Changes to an antibody Fv directed at a phage tail assembly chaperone

The binder covered several helices and adjoining loops of a tail assembly chaperone from unclassified Caudoviricetes, a surface where nonpolar side chains lay beside an acidic helical face. All structures and binding effects described here came from computation, not measurement.

Target sequence: MANKRTEVAENTMDSGIGEFMVGGKPRTLKFTAAARYRLFLNIPQDEIQNYIASESFKITALSLLLYGKEYVGKTVDEVLERFEDDELMDTEMEIIVGWVRQRTINFMLKEAEEVSKMLEQVMPRATELNNTLIGSQDSISKK

Starting Fv: VH: QVQLQQSGPELEKPGASVKISCKASGYPFTGQQMNWVKQSHGKSLEWIGLINSYADYTSYNQKFRGKATLTVDKSSSTAYMDLLSLTSEDSAVYFCARFANILVPESYWGSGTPVTVSS VL: DIELTQSPAIMSASPGEKVTMTCSASSSVSSLHWYQQKSGTSPKRWIYDSSYRDSGVPGRFSGSGSGNSYSLTISSVEAEDDATYYCQQYSSDSSTFGSGTKVEIK

A model of the two together, with the target as the first chain:
Amino acid sequence: MANKRTEVAENTMDSGIGEFMVGGKPRTLKFTAAARYRLFLNIPQDEIQNYIASESFKITALSLLLYGKEYVGKTVDEVLERFEDDELMDTEMEIIVGWVRQRTINFMLKEAEEVSKMLEQVMPRATELNNTLIGSQDSISKK
Amino acid sequence: QVQLQQSGPELEKPGASVKISCKASGYPFTGQQMNWVKQSHGKSLEWIGLINSYADYTSYNQKFRGKATLTVDKSSSTAYMDLLSLTSEDSAVYFCARFANILVPESYWGSGTPVTVSS
Amino acid sequence: DIELTQSPAIMSASPGEKVTMTCSASSSVSSLHWYQQKSGTSPKRWIYDSSYRDSGVPGRFSGSGSGNSYSLTISSVEAEDDATYYCQQYSSDSSTFGSGTKVEIK
């Protein structure tokens, strides 16, 4: 019993599942790849860092995790009204959003690492040229 | 970039029906709402209704129930509005529009479809 | 249903003047938005959530208000501000537009 529950809980947390309090009641939330995709789908690439820190991110992330499909297409005000109806506490929101932010940042770091590895293996000269330009060294060399 | 491309101008006789299209591009069409708005010449904007392509849900301004019918074709990312039993009062420019929501912070409007109902 | 009443219906201003228009809701609304529409074009969202300017909107435009009373102010009008301004409220189920304020620049 205990080992089975421990293994399921650990595997669940590793797969983007967590246990949280929502309006003082326990809830299991899932931060799926689909939820992550929807969260960023319409955010310009150059605004992603600002968005992750924003209140818009917090409200949208909470809505996707707590309410899912039912709230796709809702306005910010409709989501905020639902938060009040569910008696969602500030501390509960901060815990859930902190978890979402951490998982999002970890995912982005993993993707960046994989891209860096690819570039190092395939394009050593491109990397060398880029470092020269950043360092203000003349990048023009005889071929 | 998001674009809402509307069908061209319509000239119809009283009693006819017309079908106006609005093709969405540059964003995922599924799970999004499309609104329709009427503007008579020199007049204010009137909301006609909306359709949510995700849930096949529609909501109409009561003034337009029985006049307008909203549908979508998900495979072509195209929303449609049928106007029935046209009268001269239906002469207007008809816009499709997407209003901002939690997934899409921007508002987008089509260029409008003029409909003229001549006696 | 919520009704939005705009005032004045029409106003004239000379370049450099301050103008203010109002939008009154028949019952309290959570958010109110403003659109600018120039003749022959689609409406463009101008101010959202009462006071936030959309991208590219000049700083001379400011919005304020809450509940059932809202205003849009242009601190020093310019010729390009000649347009009709509409207020809007909406939910996932419905939308209402105000009757519009036509601003004519002399």

Binder residues are marked HC (heavy chain) or LC (light chain) and numbered sequentially along each chain; unmarked residues are the target's. Each variant was compared with its parent, the best design up to that point.

1. Lysine was put in place of LC Tyr90, which rested against Thr75, and asparagine in place of LC Ser91, which grazed Thr75 and Glu78. Relative to the parent, predicted binding was far worse. No reliable binding arrangement emerged; lost aromatic packing may have contributed.

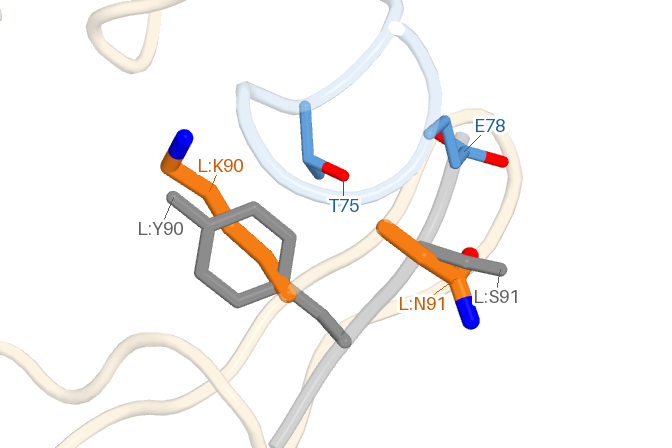
LC Tyr90 to lysine and LC Ser91 to asparagine, with Thr75 and Glu78 (old side chains gray, new ones orange, target residues blue). Dashes in these pictures mark polar contacts in a single prediction; the discussion ignores those that don't recur across predictions.

2. Histidines were put in place of LC Ser30, which lay against Asp77, and LC Ser91, at the margin of Thr75 and Glu78. Modelled binding after these changes was worse than the parent's. The Fv could not be placed with confidence, leaving the cause unclear.

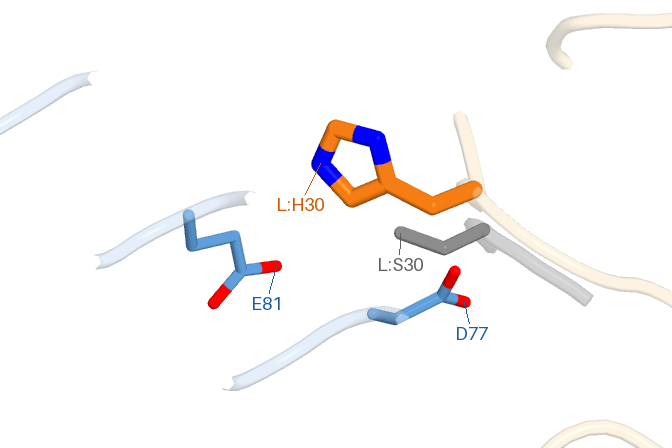
LC Ser30 to histidine, with Asp77 and Glu81.

3. Isoleucines stood in place of HC Gly31, which brushed Val72 and Gly73, and HC Leu103, which touched Leu64 and hydrogen-bonded through its backbone to Asn42. Our calculations indicated little effect on complex formation. HC Ile103 kept the bond and met Val72, as did HC Tyr54, while HC Ile31 found no lasting partner. One nonpolar contact apparently substituted for another.

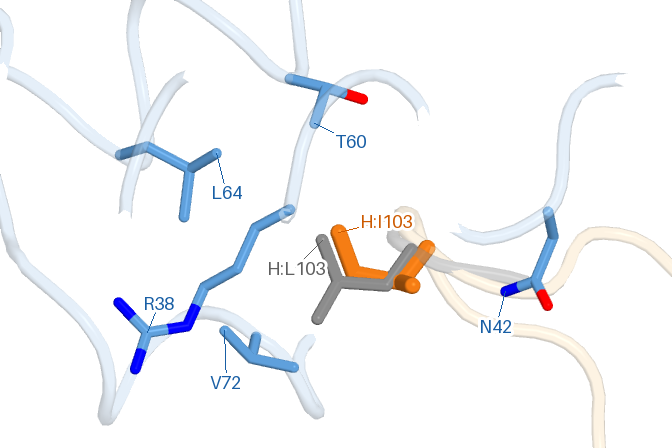
HC Leu103 to isoleucine, with Asn42, Leu64 and Val72.

4. Arginine was put in place of LC Ser30, the CDR-L1 residue against Asp77. This was a predicted improvement for binding, and the variant became the parent. The arginine packed against Asp77 and Glu81 and formed a salt bridge with the latter, suggesting that its reach and positive charge suited the acidic helix.

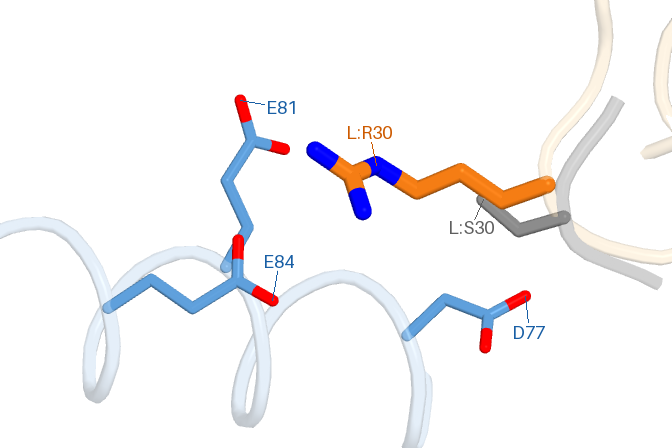
LC Ser30 to arginine, with Asp77, Glu81 and Glu84.

5. This variant had arginine in place of HC Tyr27, which grazed Asn42, and aspartates in place of HC Pro28, which rested on Leu41, and LC Ser31, which hydrogen-bonded to Asp77. Against the parent, computed binding was worse. HC Arg27 still grazed Asn42 and HC Tyr54 gained Val72, but HC Asp28 lost Leu41 and LC Asp31 sat near Asp77. Lost packing and charge repulsion were both plausible causes.

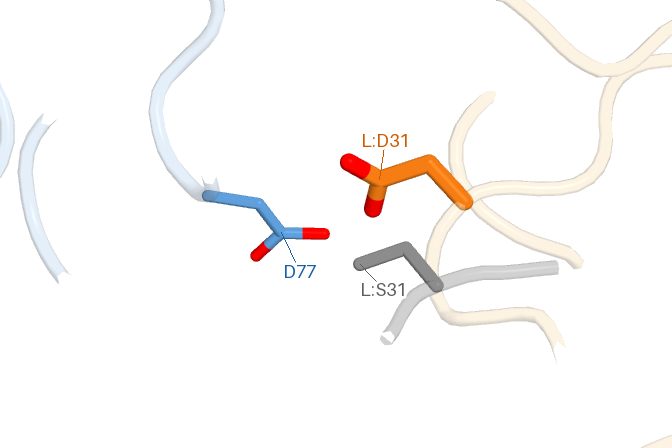
LC Ser31 to aspartate, with Asp77.

6. Tyrosine was put in place of HC Asn101, valine in place of LC Ser31 and leucine in place of LC Tyr90, residues that had contacted Gly73, Asp77 and Thr75, respectively. Binding afterward was predicted to be far weaker than the parent's. No dependable complex was obtained, and the three effects could not be separated.

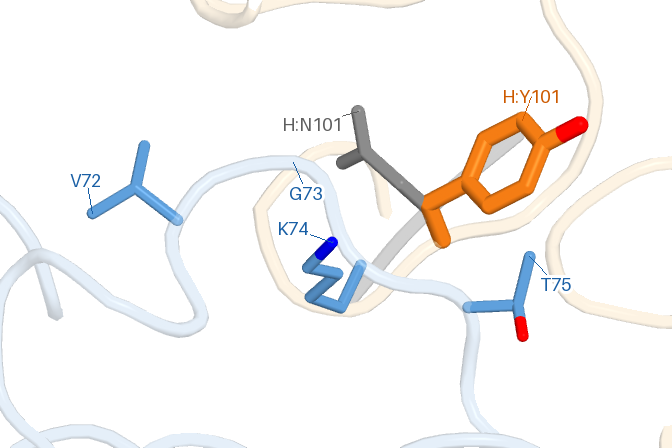
HC Asn101 to tyrosine, with Val72 through Thr75.

7. This variant carried glutamate in place of HC Tyr54, arginine in place of HC Pro105 and threonine in place of LC Ser91. In the parent, neither HC residue had a steady contact, and the serine brushed Thr75 and Glu78. Our calculations indicated that the changes favored complex formation, and all were carried forward. HC Arg105 hydrogen-bonded to Thr60 and to the side chain and backbone of Ser56, and packed against Ser56 and Val76. The other two gained no contacts, making arginine a likely contributor, although it was not introduced alone.

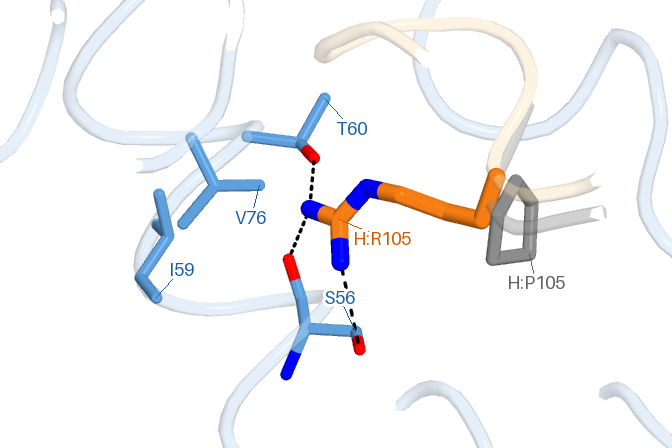
HC Pro105 to arginine, with Ser56, Thr60 and Val76.

8. Leucine stood in place of HC Ile102, glutamate in place of LC Arg30 and valine in place of the peripheral LC Thr91. The isoleucine had nestled among Val72, Val76 and Val79, its backbone bonded to Thr60 and Lys74; the arginine touched Asp77 and by now paired with Glu84. The combination was a large setback for predicted binding. LC Glu30 brought negative charge beside Asp77, while HC Leu102 shifted toward Ile59, losing Val72, Val76 and the Thr60 bond. HC Arg105 also lost Val76. Repulsion and disturbed packing probably both contributed.

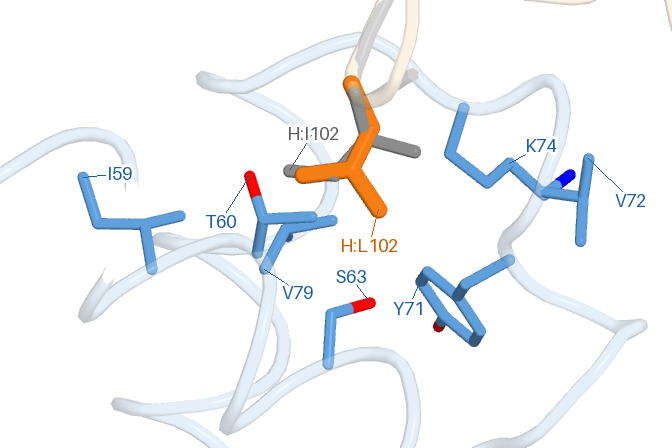
HC Ile102 to leucine, with Ile59, Thr60, Lys74 and Val79.

9. Phenylalanine alone was put in place of HC Ile102, among the same valines. Variant and parent were about equivalent in computed binding. The residue preserved the backbone bonds and valine contacts and also packed against Thr60, Ser63, Leu64, Tyr71 and Lys74. The pocket seemed to accept a ring without rewarding it, and isoleucine was retained.

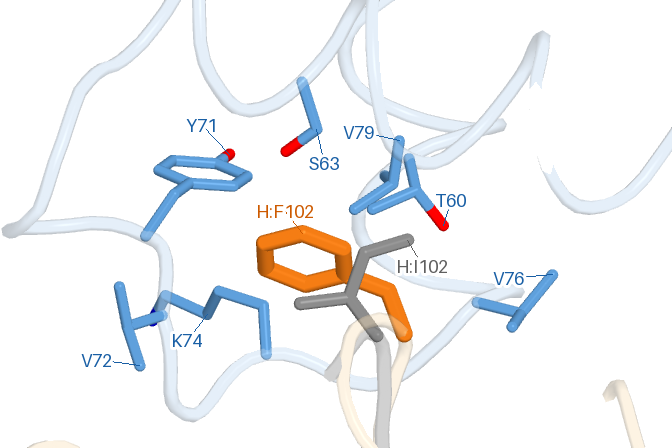
HC Ile102 to phenylalanine, with Thr60, Tyr71, Val72, Val76 and Val79.

10. Isoleucine was put in place of HC Asn101, which lay against Gly73, and phenylalanine in place of LC Ser92, which hydrogen-bonded to Lys74 and Glu78. Expected binding fell far below the parent's. The geometry was uncertain, but both changes replaced polar side chains with nonpolar ones, and losing the serine hydroxyl may have been costly.

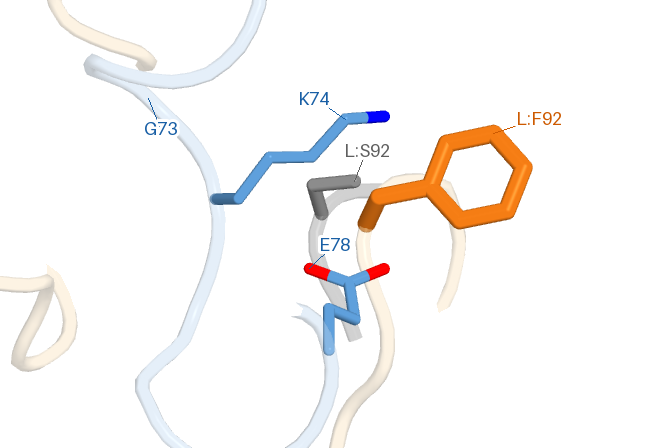
LC Ser92 to phenylalanine, overlaid on the parent's pose, with Gly73, Lys74 and Glu78.

11. Asparagine stood in place of LC Arg30, which touched Asp77 and formed a salt bridge with Glu84. Our calculations indicated a roughly neutral effect on complex formation, and arginine stayed. Asparagine kept the Asp77 contact and hydrogen-bonded to Glu81, suggesting that a neutral donor reaching the glutamates could serve as well as a charge.

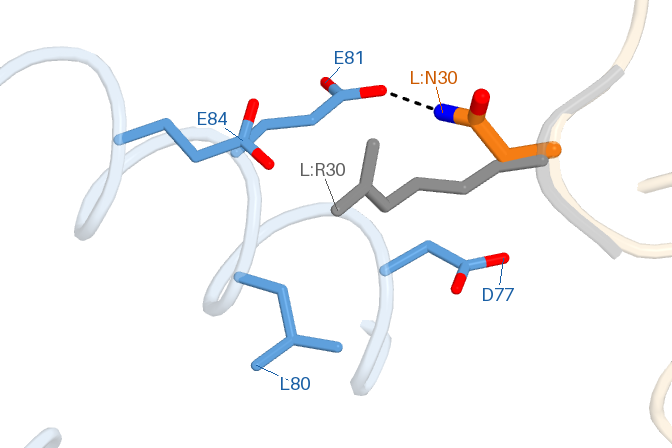
LC Arg30 to asparagine, with Asp77, Glu81 and Glu84.

12. Histidine was put in place of HC Arg105, which engaged Ser56, Thr60 and Val76. The change was about neutral for predicted binding and was not kept. Histidine gave up those contacts and leaned on Tyr51, so aromatic packing may have offset the lost hydrogen bonds.

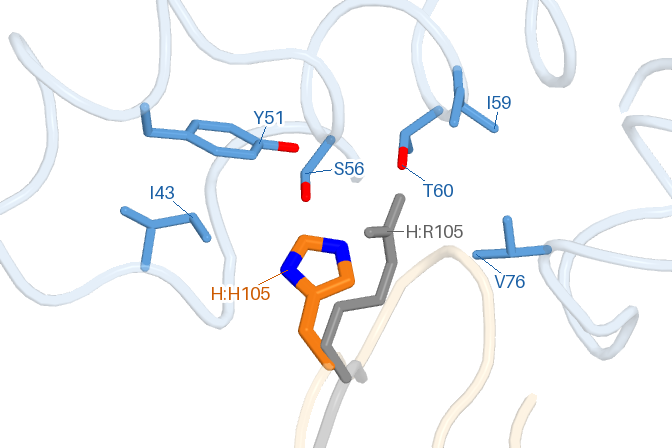
HC Arg105 to histidine, with Tyr51, Ser56, Thr60 and Val76.

13. This variant had phenylalanine in place of HC Gly31 (near Val72 and Gly73), serine in place of HC Arg105 (bonded to Ser56 and Thr60) and methionine in place of LC Arg30 (paired with Glu84). Compared with the parent, modelled binding was worse. HC Phe31 reached Arg38, Leu41 and Val72, and LC Ser31 added a backbone bond to Asp77, but HC Ser105 had no steady partner and LC Met30 kept only Asp77. The lost polar interactions apparently outweighed the gains.

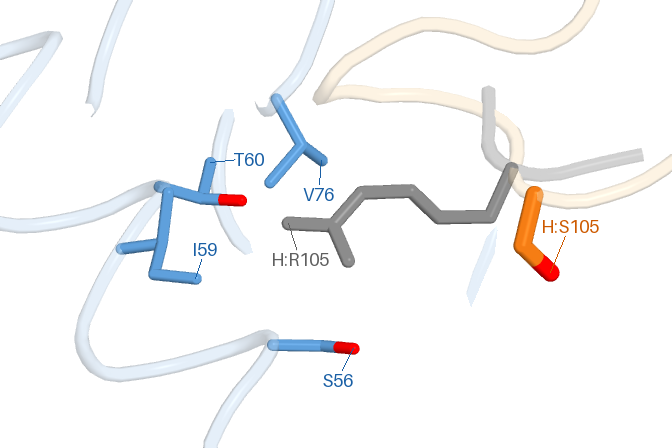
HC Arg105 to serine, with Ser56, Thr60 and Val76.

14. Glutamine was put in place of HC Arg105, the partner of Ser56 and Thr60, and tyrosine in place of LC Ser92, the partner of Lys74 and Glu78. Binding after these changes was computed to be far poorer than the parent's. No trustworthy pose resulted. As in variant 10, a ring at LC 92 was suspect but was not tested alone.

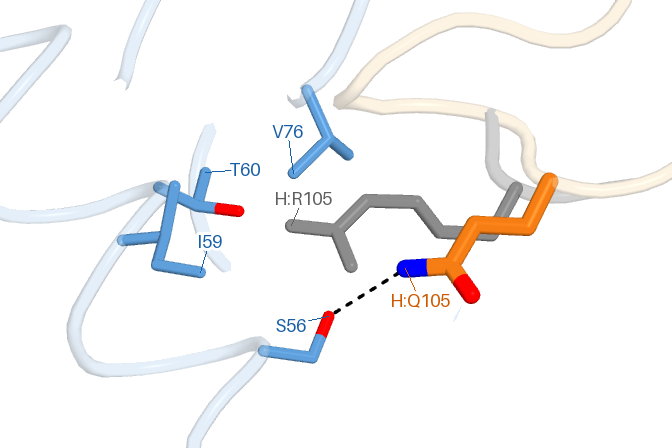
HC Arg105 to glutamine, with Ser56, Thr60 and Val76.

15. Phenylalanine stood in place of HC Asn101, against Gly73, and glycine in place of LC Ser31, bonded to Asp77. Our calculations indicated that the pair strongly disfavored complex formation. Without a settled structure, crowding at Gly73 and loss of the serine's hydrogen bond remained conjectures.

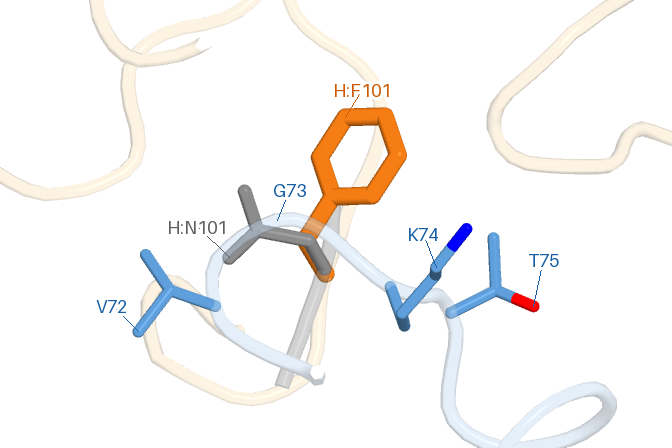
HC Asn101 to phenylalanine, with Val72 through Thr75.

16. Leucine was put in place of HC Ala55, which had no steady contact, and threonine in place of HC Asn101, against Gly73. Together they improved predicted binding and were kept. HC Leu55 packed against Glu70, HC Thr101 stayed on Gly73, and HC Gln33 gained a hydrogen bond to the Gly73 backbone. LC Asp93 also no longer sat close to the like-charged Glu78. A closer fit was plausible, but neither change could be credited alone.

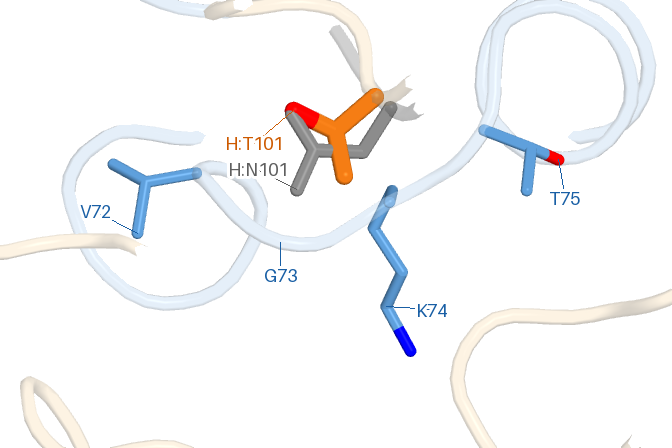
HC Asn101 to threonine, with Val72 through Thr75.

Variant 16 was the best overall, with predicted binding far better than the starting design's and an interface modelled with moderate confidence.

Final Fv: VH: QVQLQQSGPELEKPGASVKISCKASGYPFTGQQMNWVKQSHGKSLEWIGLINSELDYTSYNQKFRGKATLTVDKSSSTAYMDLLSLTSEDSAVYFCARFATILVRESYWGSGTPVTVSS VL: DIELTQSPAIMSASPGEKVTMTCSASSSVRSLHWYQQKSGTSPKRWIYDSSYRDSGVPGRFSGSGSGNSYSLTISSVEAEDDATYYCQQYTSDSSTFGSGTKVEIK

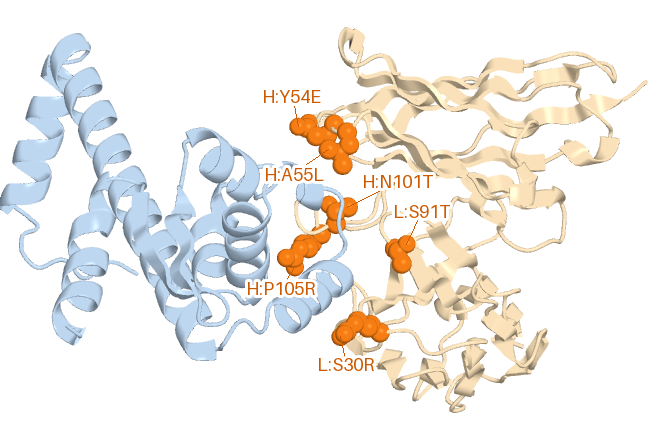
The final complex, with the target pale blue, the binder pale orange and side chains differing from the start as orange spheres.

The final design carried HC Glu54, Leu55, Thr101 and Arg105, together with LC Arg30 and Thr91. In that model HC Glu54 formed a salt bridge with Arg38, which had not been seen when the change was introduced.

At the center of the interface, the predictions favored isoleucine or phenylalanine at HC 102, seated among Val72, Val76 and Val79 with its backbone bonded to Thr60 and Lys74. Nearby, they favored a compact polar residue at HC 101 and a side chain able to reach the target, arginine or histidine, at HC 105. Along the acidic helix they favored arginine or asparagine at LC 30, with the hydrogen-bonding serines at LC 31 and 92 and the tyrosine at LC 90 left intact. They disfavored acidic residues beside Asp77, aromatic or bulky nonpolar residues at HC 101, and rings at LC 92, although each of these was seen only alongside other changes.